# Side-chain replacements in a minibinder against cytochrome c

The starting design is a helical minibinder of 86 residues, and the model cannot place it on its target with any confidence. That target is a cytochrome c from Nitrobacteraceae, possibly a single domain of the full protein.

Target sequence: MTLRNSCLALAILASVGTSATAQSDFEPSPTVRQYAPRLVEVMNAAQLQHLKLWFAGKSKNWELAAFELRQLTDSLAQAAVLYPGIPVSNATTMKDPLLSIADAIDAGDGRRFTASMRALTDRCNACHTSLERSFIAIGLPTDQPPPANQIFAPAEKAPKK

Starting design: DDDDIEVDRSRLEAYLDEAREEEEDDGDDDDDDDDNAIFRRAMKAAFLDLKANNPDISPSEIIKLFFKLLELVQEFIEERRDRFRR

The two are predicted to dock like this:
């Protein structure tokens, strides 16, 4: 018995319902959890999340921008933890641009958002170059349409007061 | 207090114990690269669990959590390398 049963018990209201019934049907088996996506699949997701993050911020949909920043960070985390060929020092250079984007989103600051997105994009390309993958370059769209059929405008215009 | 999501070495070690139990069914394993994979798998599990238990976590908190976990993984990798250098 662990001494941490009291902390688990305090979280039981939230976790017991998820772990006891619906969670077991939804969670993959331990064998399936050993299959990791390929790095290119993780980077494809990151590229799409970076693109959606850009259009969300340009459209001042800060709620969507925060969601996409969270997803992008998760994809970058997966790349860093699953692929030892990516030096940790390369991954850590993403920290300051990512935090600056988060701050810009919280402030609703479009100028800071744009500048911070450029800084992050430069880090993406610097990492690709350092790994001899400079033929893979990421840009911020200037004249491209938003991805597919997603609506980037905020979901509802609040009534004017 | 607990307004920041904190990760330290002892919490990562608990996830490492779980990751090792999942690997023991593969039988004979003496590769240092497998130990690095165990450390990284434990970090992924820790990141996903902390995110799941904090569904309203802010982007700043997620970023800080990720880079703290990266720092801990680097510490484990460096300690193993130093311990086995001749």
């Amino acid at each position: 018995m662990t001494l941490r049963n009291s902390c688990l018990a305090l979280a039981i209201l939230a976790s017991v319902g998820t772990s006891a019934t619906a969670q077991s049907d939804f969670e993959p088996s331990p064998t399936v959890r050993q299959y990791a996506p390929r790095l290119v699949e993780v980077m494809n997701a990151a590229q799409l999340q970076h693109l959606k993050l850009w259009f969300a911020g340009k459209s001042k949909n800060w709620e969507l921008a925060a969601f996409e920043l969270r997803q992008l960070t998760d994809s970058l985390a997966q790349a860093a933890v699953l692929y030892p060929g990516i030096p940790v020092s390369n991954a850590t250079t993403m920290k300051d641009p990512l935090l600056s984007i988060a701050d810009a989103i919280d402030a609703g600051d479009g100028r800071r958002f744009t500048a911070s997105m450029r800084a992050l994009t430069d880090r993406c390309n610097a990492c690709h170059t350092s790994l001899e993958r400079s033929f893979i370059a990421i840009g911020l769209p200037t004249d491209q349409p938003p991805p597919a059929n997603q609506i980037f405008a905020p979901a509802e215009k609040a009534p004017k007061k | 207090d607990d307004d920041d999501i904190e990760v330290d070495r002892s919490r990562l070690e608990a996830y490492l114990d779980e990751a090792r139990e999942e690997e023991e069914d593969d039988g004979d394993d003496d590769d240092d690269d497998d130990d690095n994979a165990i450390f990284r798998r434990a970090m992924k599990a820790a990141f996903l669990d902390l995110k799941a238990n904090n569904p309203d976590i802010s982007p700043s908190e997620i970023i800080k959590l990720f880079f703290k976990l990266l720092e801990l993984v680097q510490e484990f990798i460096e300690e193993r390398r130093d311990r086995f250098r001749r």

All structures and binding effects described here come from computational prediction, and none has been measured at the bench. Each design is made from the best one so far, called the reference, and compared with it. The starting design is the first reference.

## Design 1: D26→E and K64→R

With D26→E in the binder's first helix and K64→R in its third, the predicted effect is neutral. Both replacements preserve charge while lengthening the side chain. R64 rests against target L99, whereas E26 finds no lasting partner on the target. Neither is carried forward.

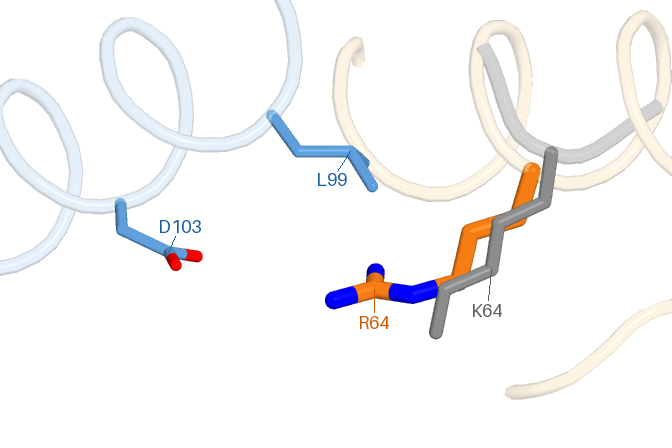
K64→R near target L99 and D103, with the old side chain in gray, the new one in orange and target residues in blue. Here and below, any dashes link polar atoms that lie close in one sampled model; the text counts only contacts that most of the models share.

## Design 2: M43→A

M43→A, in the second helix, leaves the design about as likely to bind, by the model. A long, flexible nonpolar side chain shrinks to a methyl group that only grazes target V81. The reference offers no reliable methionine contacts for comparison, and it stays unchanged.

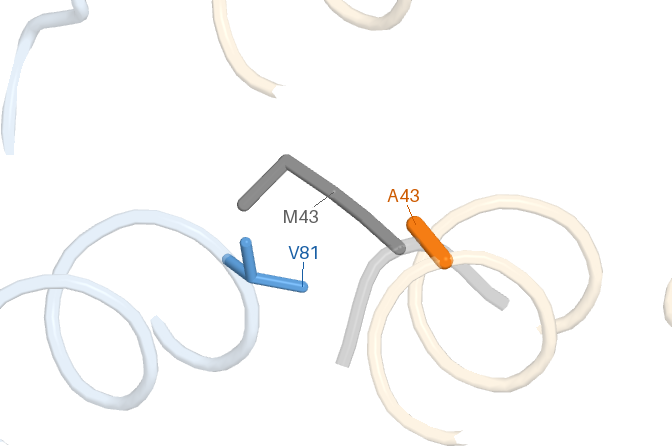
M43→A shown with target V81.

## Design 3: D26→A

The replacement D26→A makes no appreciable difference to predicted binding. It removes a negative charge from a very acidic stretch of the first helix, but the binder's placement remains uncertain. Like glutamate before it, alanine is not kept.

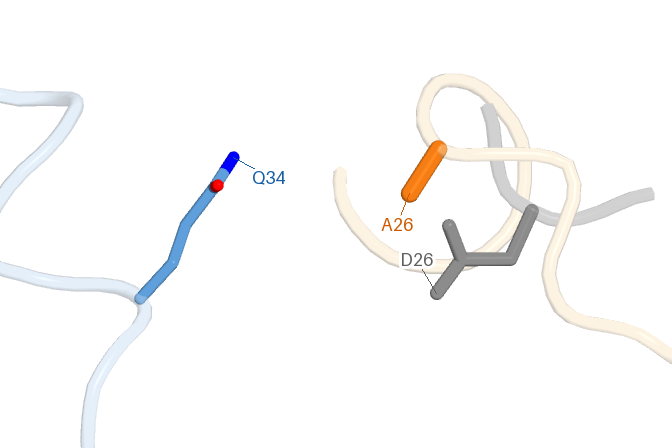
D26→A shown with target Q34.

## Design 4: F67→W and L70→F

Together, F67→W and L70→F have a negative predicted effect. Both enlarge hydrophobic side chains on the third helix. Larger rings can bury more surface if there is room for them, but neither this design nor the reference docks reliably, so contacts cannot explain the decline. The pair is dropped.

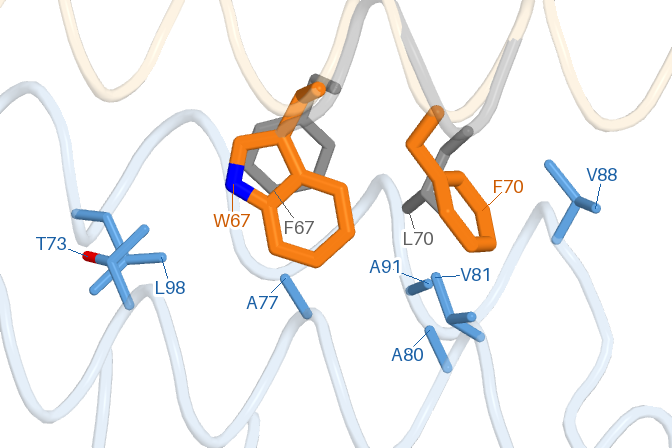
F67→W and L70→F with target residues including A80, V88, A91 and L98.

## Design 5: F47→Y and F67→Y

A design carrying F47→Y in the second helix and F67→Y in the third is about as likely to bind as the reference, by the model. Each ring gains a hydroxyl group capable of hydrogen bonding, yet no definite binding mode emerges. Both phenylalanines remain.

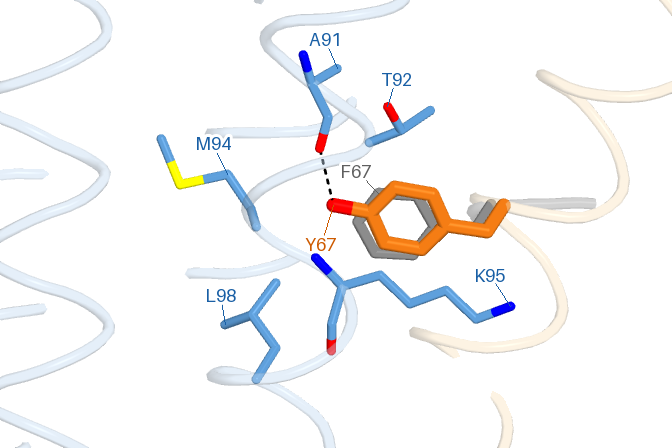
F67→Y with target A91, T92, M94, K95 and L98.

## Design 6: I62→V and F67→R

Combining I62→V with F67→R makes binding less likely, by the model. On the third helix, one aliphatic side chain is shortened and an aromatic ring gives way to a positive charge. Lost hydrophobic surface may be the cause, although there is no dependable pose to show it. Neither replacement is adopted.

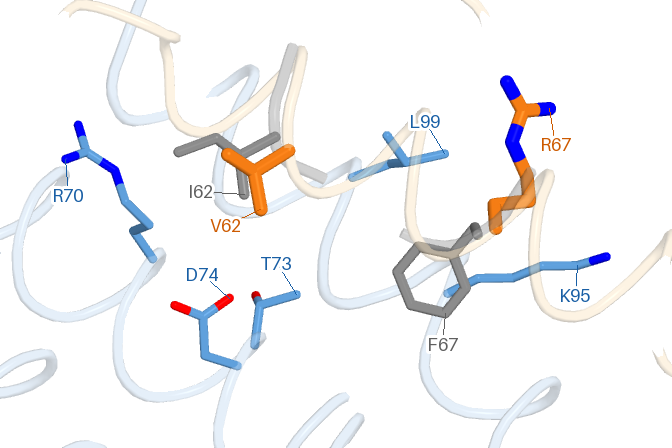
I62→V and F67→R with target R70, T73, D74, K95 and L99, the old binder overlaid on the new pose.

## Design 7: K44→R

For K44→R, in the second helix, the predicted effect is negligible. Arginine retains the positive charge but spreads it over a flat guanidinium group. The new side chain lies against target L82, a contact that brings no evident advantage here, and the reference keeps its lysine.

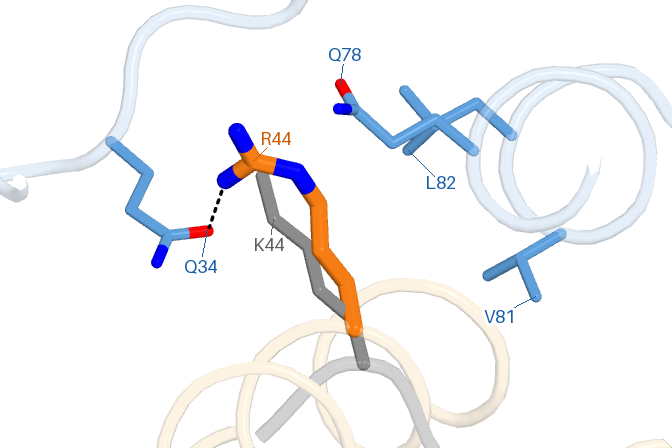
K44→R with target Q34, Q78, V81 and L82.

## Design 8: I63→T

The predicted effect of I63→T is negative. Threonine branches like isoleucine but is smaller and polar, so the third helix again loses hydrophobic character. That explanation is only an inference, since the pose is uncertain before and after. I63 stays.

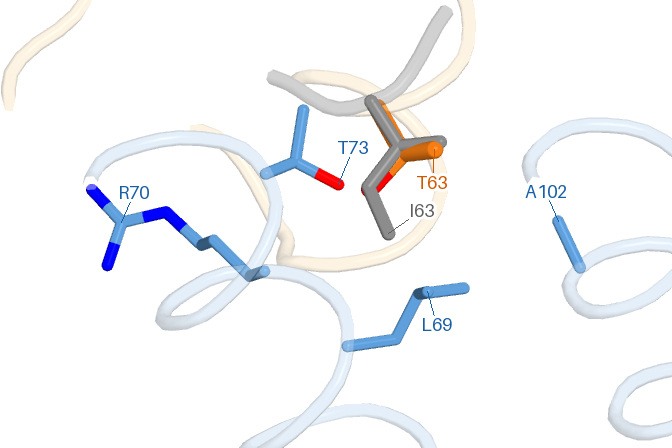
I63→T with target L69, R70, T73 and A102, the old binder overlaid on the new pose.

## Design 9: N36→E and S60→K

With N36→E in the second helix and S60→K in the third, the design is far more likely to bind, by the model. The binder now takes a defined position. K60 forms a salt bridge with target D103, while E36 merely brushes target P84.

Lysine supplies reach and charge that serine lacks, and pairing with an acidic residue plausibly fixes the helix in place. The contacts thus point toward K60, but the replacements arrive together and neither can be credited alone. Both enter the new reference.

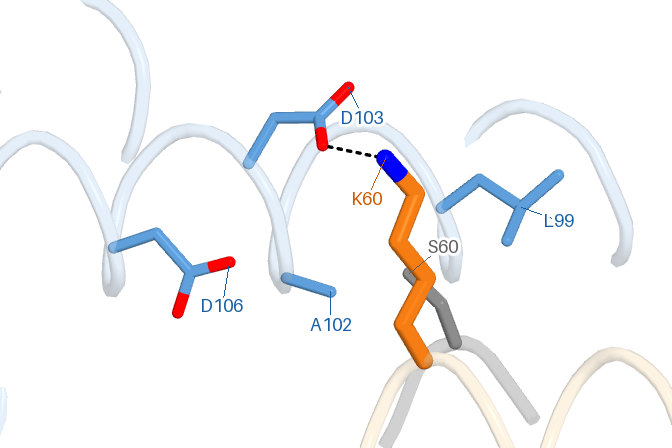
S60→K with target L99, A102, D103 and D106.

## Design 10: K44→R

Made in the current reference, K44→R has a positive predicted effect. Lysine simply leans on target L82. Arginine preserves that contact and, as the pose shifts, adds hydrogen bonds to target Q78 and the backbone of target Y35. Its broad guanidinium group is well suited to bridging separate acceptors.

The same replacement is neutral in design 7, which suggests that its value depends on the rest of the binder being positioned first. R44 joins the reference.

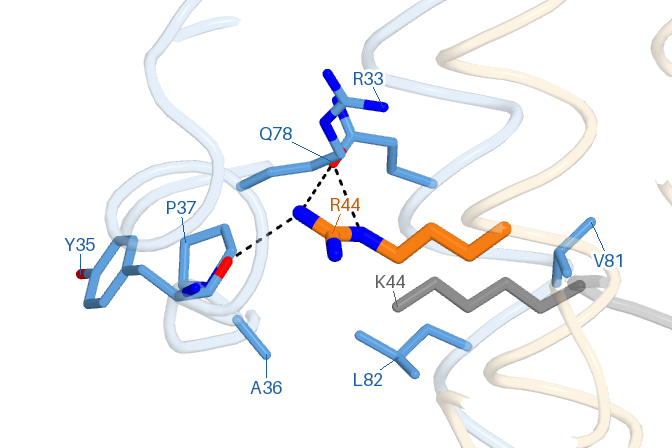
K44→R with target residues including Y35, Q78 and L82.

## Design 11: R40→Q and F67→Y

The pair R40→Q and F67→Y has a strongly negative predicted effect. In the reference, R40 on the second helix donates hydrogen bonds to the backbone of target A80 and V81 and lies along target V81, L82 and P84. Binder F67 nestles among target T92, M94, K95 and L98. After the replacements, the model can no longer place the binder reliably. Either change could be responsible, and both are discarded.

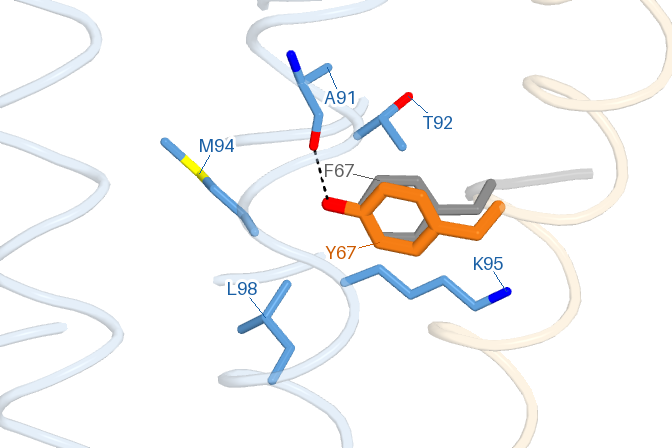
F67→Y with target A91, T92, M94, K95 and L98.

## Design 12: I62→Q

By the model, I62→Q makes the design less likely to bind. Isoleucine sits against target R70 and T73. Glutamine keeps these neighbors and adds a hydrogen bond to the backbone of target R70, while a shift in pose brings binder F67 against target A91.

The added contacts do not explain the decline. One possibility is that drawing a polar amide out of water costs more than its hydrogen bond repays. I62 is retained.

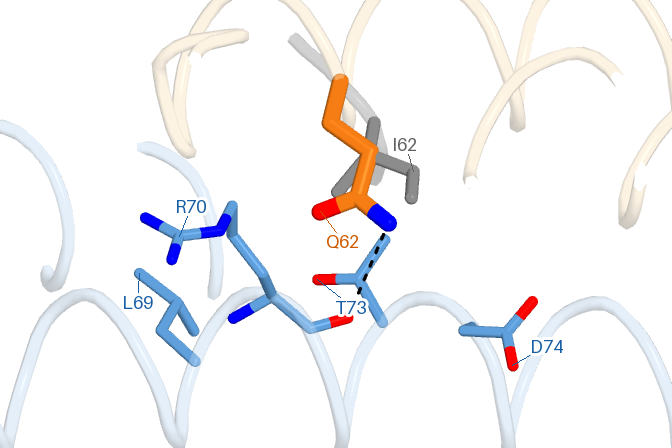
I62→Q with target L69, R70, T73 and D74, the old binder overlaid on the new pose.

## Design 13: M43→L

M43→L yields a design that the model finds more likely to bind. Methionine only skims target V81, as alanine does in design 2, but leucine packs against it. Its branched shape probably fits the valine better.

The pose also adjusts. Binder F47 reaches target Q78, and K60 gains contact with target A102 and a salt bridge to target D106. In exchange, binder F67 leaves target M94, and binder L70 leaves target A80 and V88. The benefit may therefore be spread across the interface. L43 is carried forward.

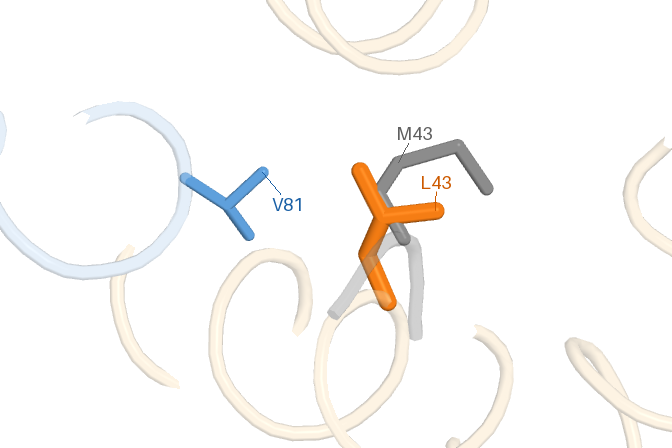
M43→L shown with target V81.

## Design 14: R40→Q

On its own, R40→Q makes binding far less likely, by the model. Glutamine still touches target P84 but gives up arginine's hydrogen bonds to the backbone of target A80 and V81, along with its packing on V81 and L82. As the binder moves, its R44 loses target Q78 and L82, and its F47 also loses Q78. A new contact between binder Q74 and target V88 does not compensate.

Backbone carbonyls near the end of a helix make good partners for a positive side chain, and the shorter, neutral glutamine seems unable to fill that role. This replacement could account for much of the outcome of design 11. R40 stays.

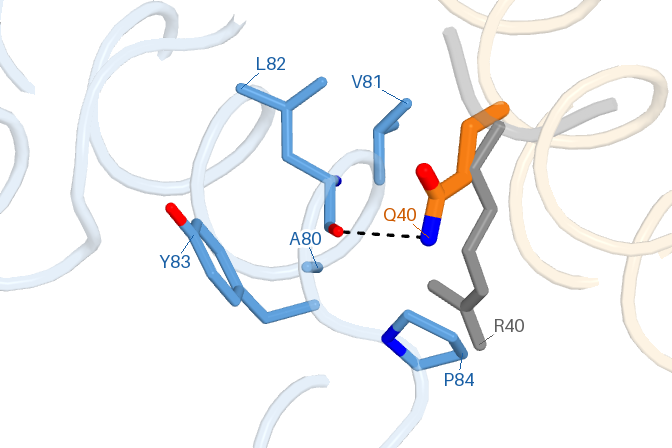
R40→Q with target A80, V81, L82, Y83 and P84.

## Design 15: I62→Q and F67→Y

When I62→Q accompanies F67→Y, the predicted effect is negative. Q62 again bonds to the backbone of target R70, but lacks the contact that isoleucine now makes with target D74. Y67 keeps target K95 and loses T92, and binder K60 parts from target D106. Since I62→Q alone is unfavorable in design 12, the tyrosine's share is unclear. Neither is kept.

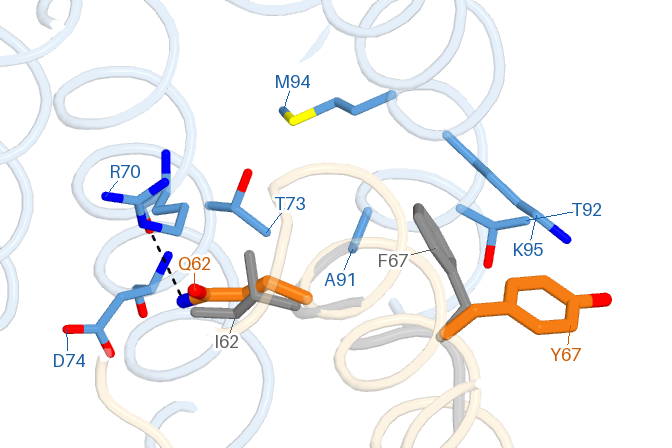
I62→Q and F67→Y with target residues including R70, T73, D74, T92 and K95.

## Design 16: F66→L

A large negative predicted effect follows from F66→L, in the third helix. Phenylalanine spans a mostly nonpolar patch formed by target T73, L76, A77, A80 and L98, whereas leucine reaches only T73 and A77. The pose shifts, bringing binder F67 onto target M94 and binder L70 onto target A80, but separating binder F47, K60 and I62 from target Q78, D106 and D74, respectively.

Hydrophobicity alone appears insufficient here: the small target alanines probably leave a hollow that takes a broad ring to fill. The reference keeps F66.

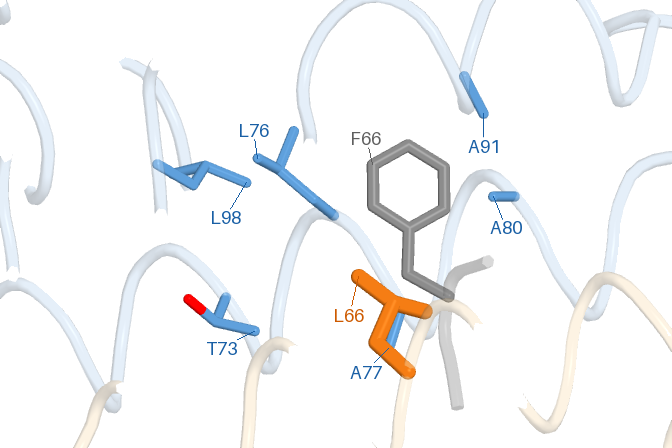
F66→L with target T73, L76, A77, A80, A91 and L98.

## Design 17: F47→Y and F67→Y

Applied to the current reference, F47→Y and F67→Y leave the design far less likely to bind, by the model. F47 lies across target D74, A77 and Q78, while Y47 hydrogen-bonds to D74 and packs only against A77. Y67 adds target M94 and L98 to its neighbors.

The altered pose creates some packing on target V81 and V88. However, binder R40 loses its hydrogen bond to target V81 and its contact with L82, and binder R44 loses its bond to target Q78. Accommodating the hydroxyls may pull these arginines out of position. The same pair is neutral in design 5, perhaps because there is no settled interface there to disturb. Both replacements are rejected.

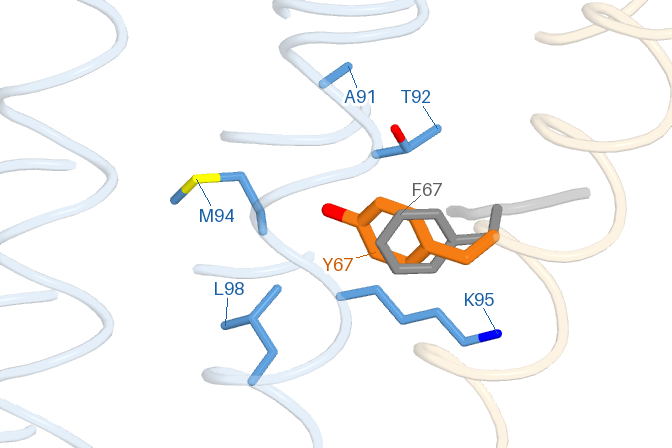
F67→Y with target A91, T92, M94, K95 and L98.

## Design 18: F47→N and P59→Y

For F47→N with P59→Y, the predicted effect is strongly negative. The small, polar N47 makes no persistent contact where phenylalanine covers target D74, A77 and Q78. In the third helix, Y59 keeps proline's contacts with target A66, L69 and R70, and adds packing on A102 and a hydrogen bond to D106.

The binder shifts and gains some contacts elsewhere, but its R40 and R44 lose their hydrogen bonds to target V81 and Q78, respectively, and its K51 no longer packs against target D74. Removal of the ring at 47 is a plausible cause, though the bulk added at 59 may also displace the binder. The reference is unchanged.

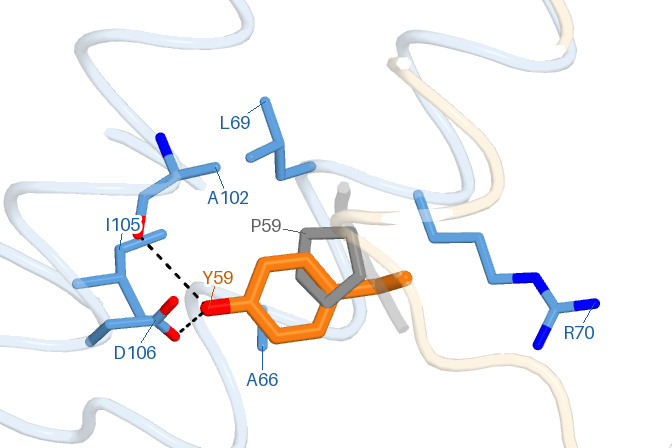
P59→Y with target A66, L69, R70, A102, I105 and D106.

## The final design and what the target asks of it

Design 13 is the best overall, carrying N36→E, M43→L, K44→R and S60→K. By the model, it is far more likely to bind than the starting design, and its interface is predicted with confidence.

Final design: DDDDIEVDRSRLEAYLDEAREEEEDDGDDDDDDDDEAIFRRALRAAFLDLKANNPDISPKEIIKLFFKLLELVQEFIEERRDRFRR

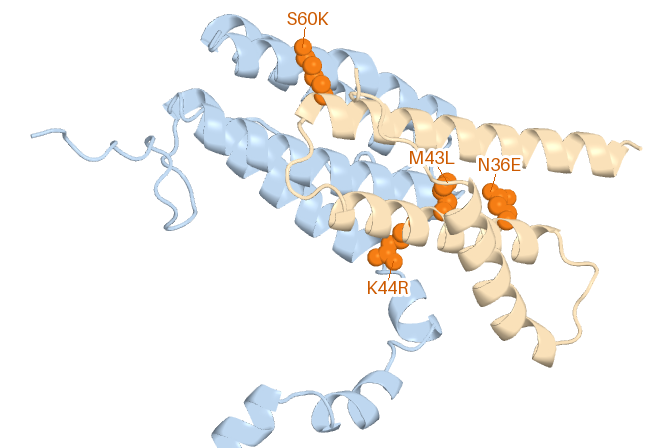
The whole final complex, with the target in pale blue, the binder in pale orange and side chains that differ from the start as orange spheres.

The predictions favor a hydrophobic center supplied by the binder's second and third helices. Phenylalanine at 66 covers the patch around target L76, A77 and A80, and leucine at 43 meets target V81. Isoleucines at 62 and 63 sit against target T73. Phenylalanines at 47 and 67 also appear worth keeping, although neither is ever replaced alone.

Around this center, the predictions favor long, positive side chains: arginine at 40 for the backbone of target A80 and V81, and arginine at 44 for target Y35 and Q78. Lysine at 60, introduced together with glutamate at 36, pairs with target D103 and D106.

They argue against shrinking binder F66, exchanging R40 for glutamine, or making positions 62 and 63 polar. On this surface, a new hydrogen bond is not expected to help if it comes at the expense of nonpolar packing or draws the arginines away from their partners.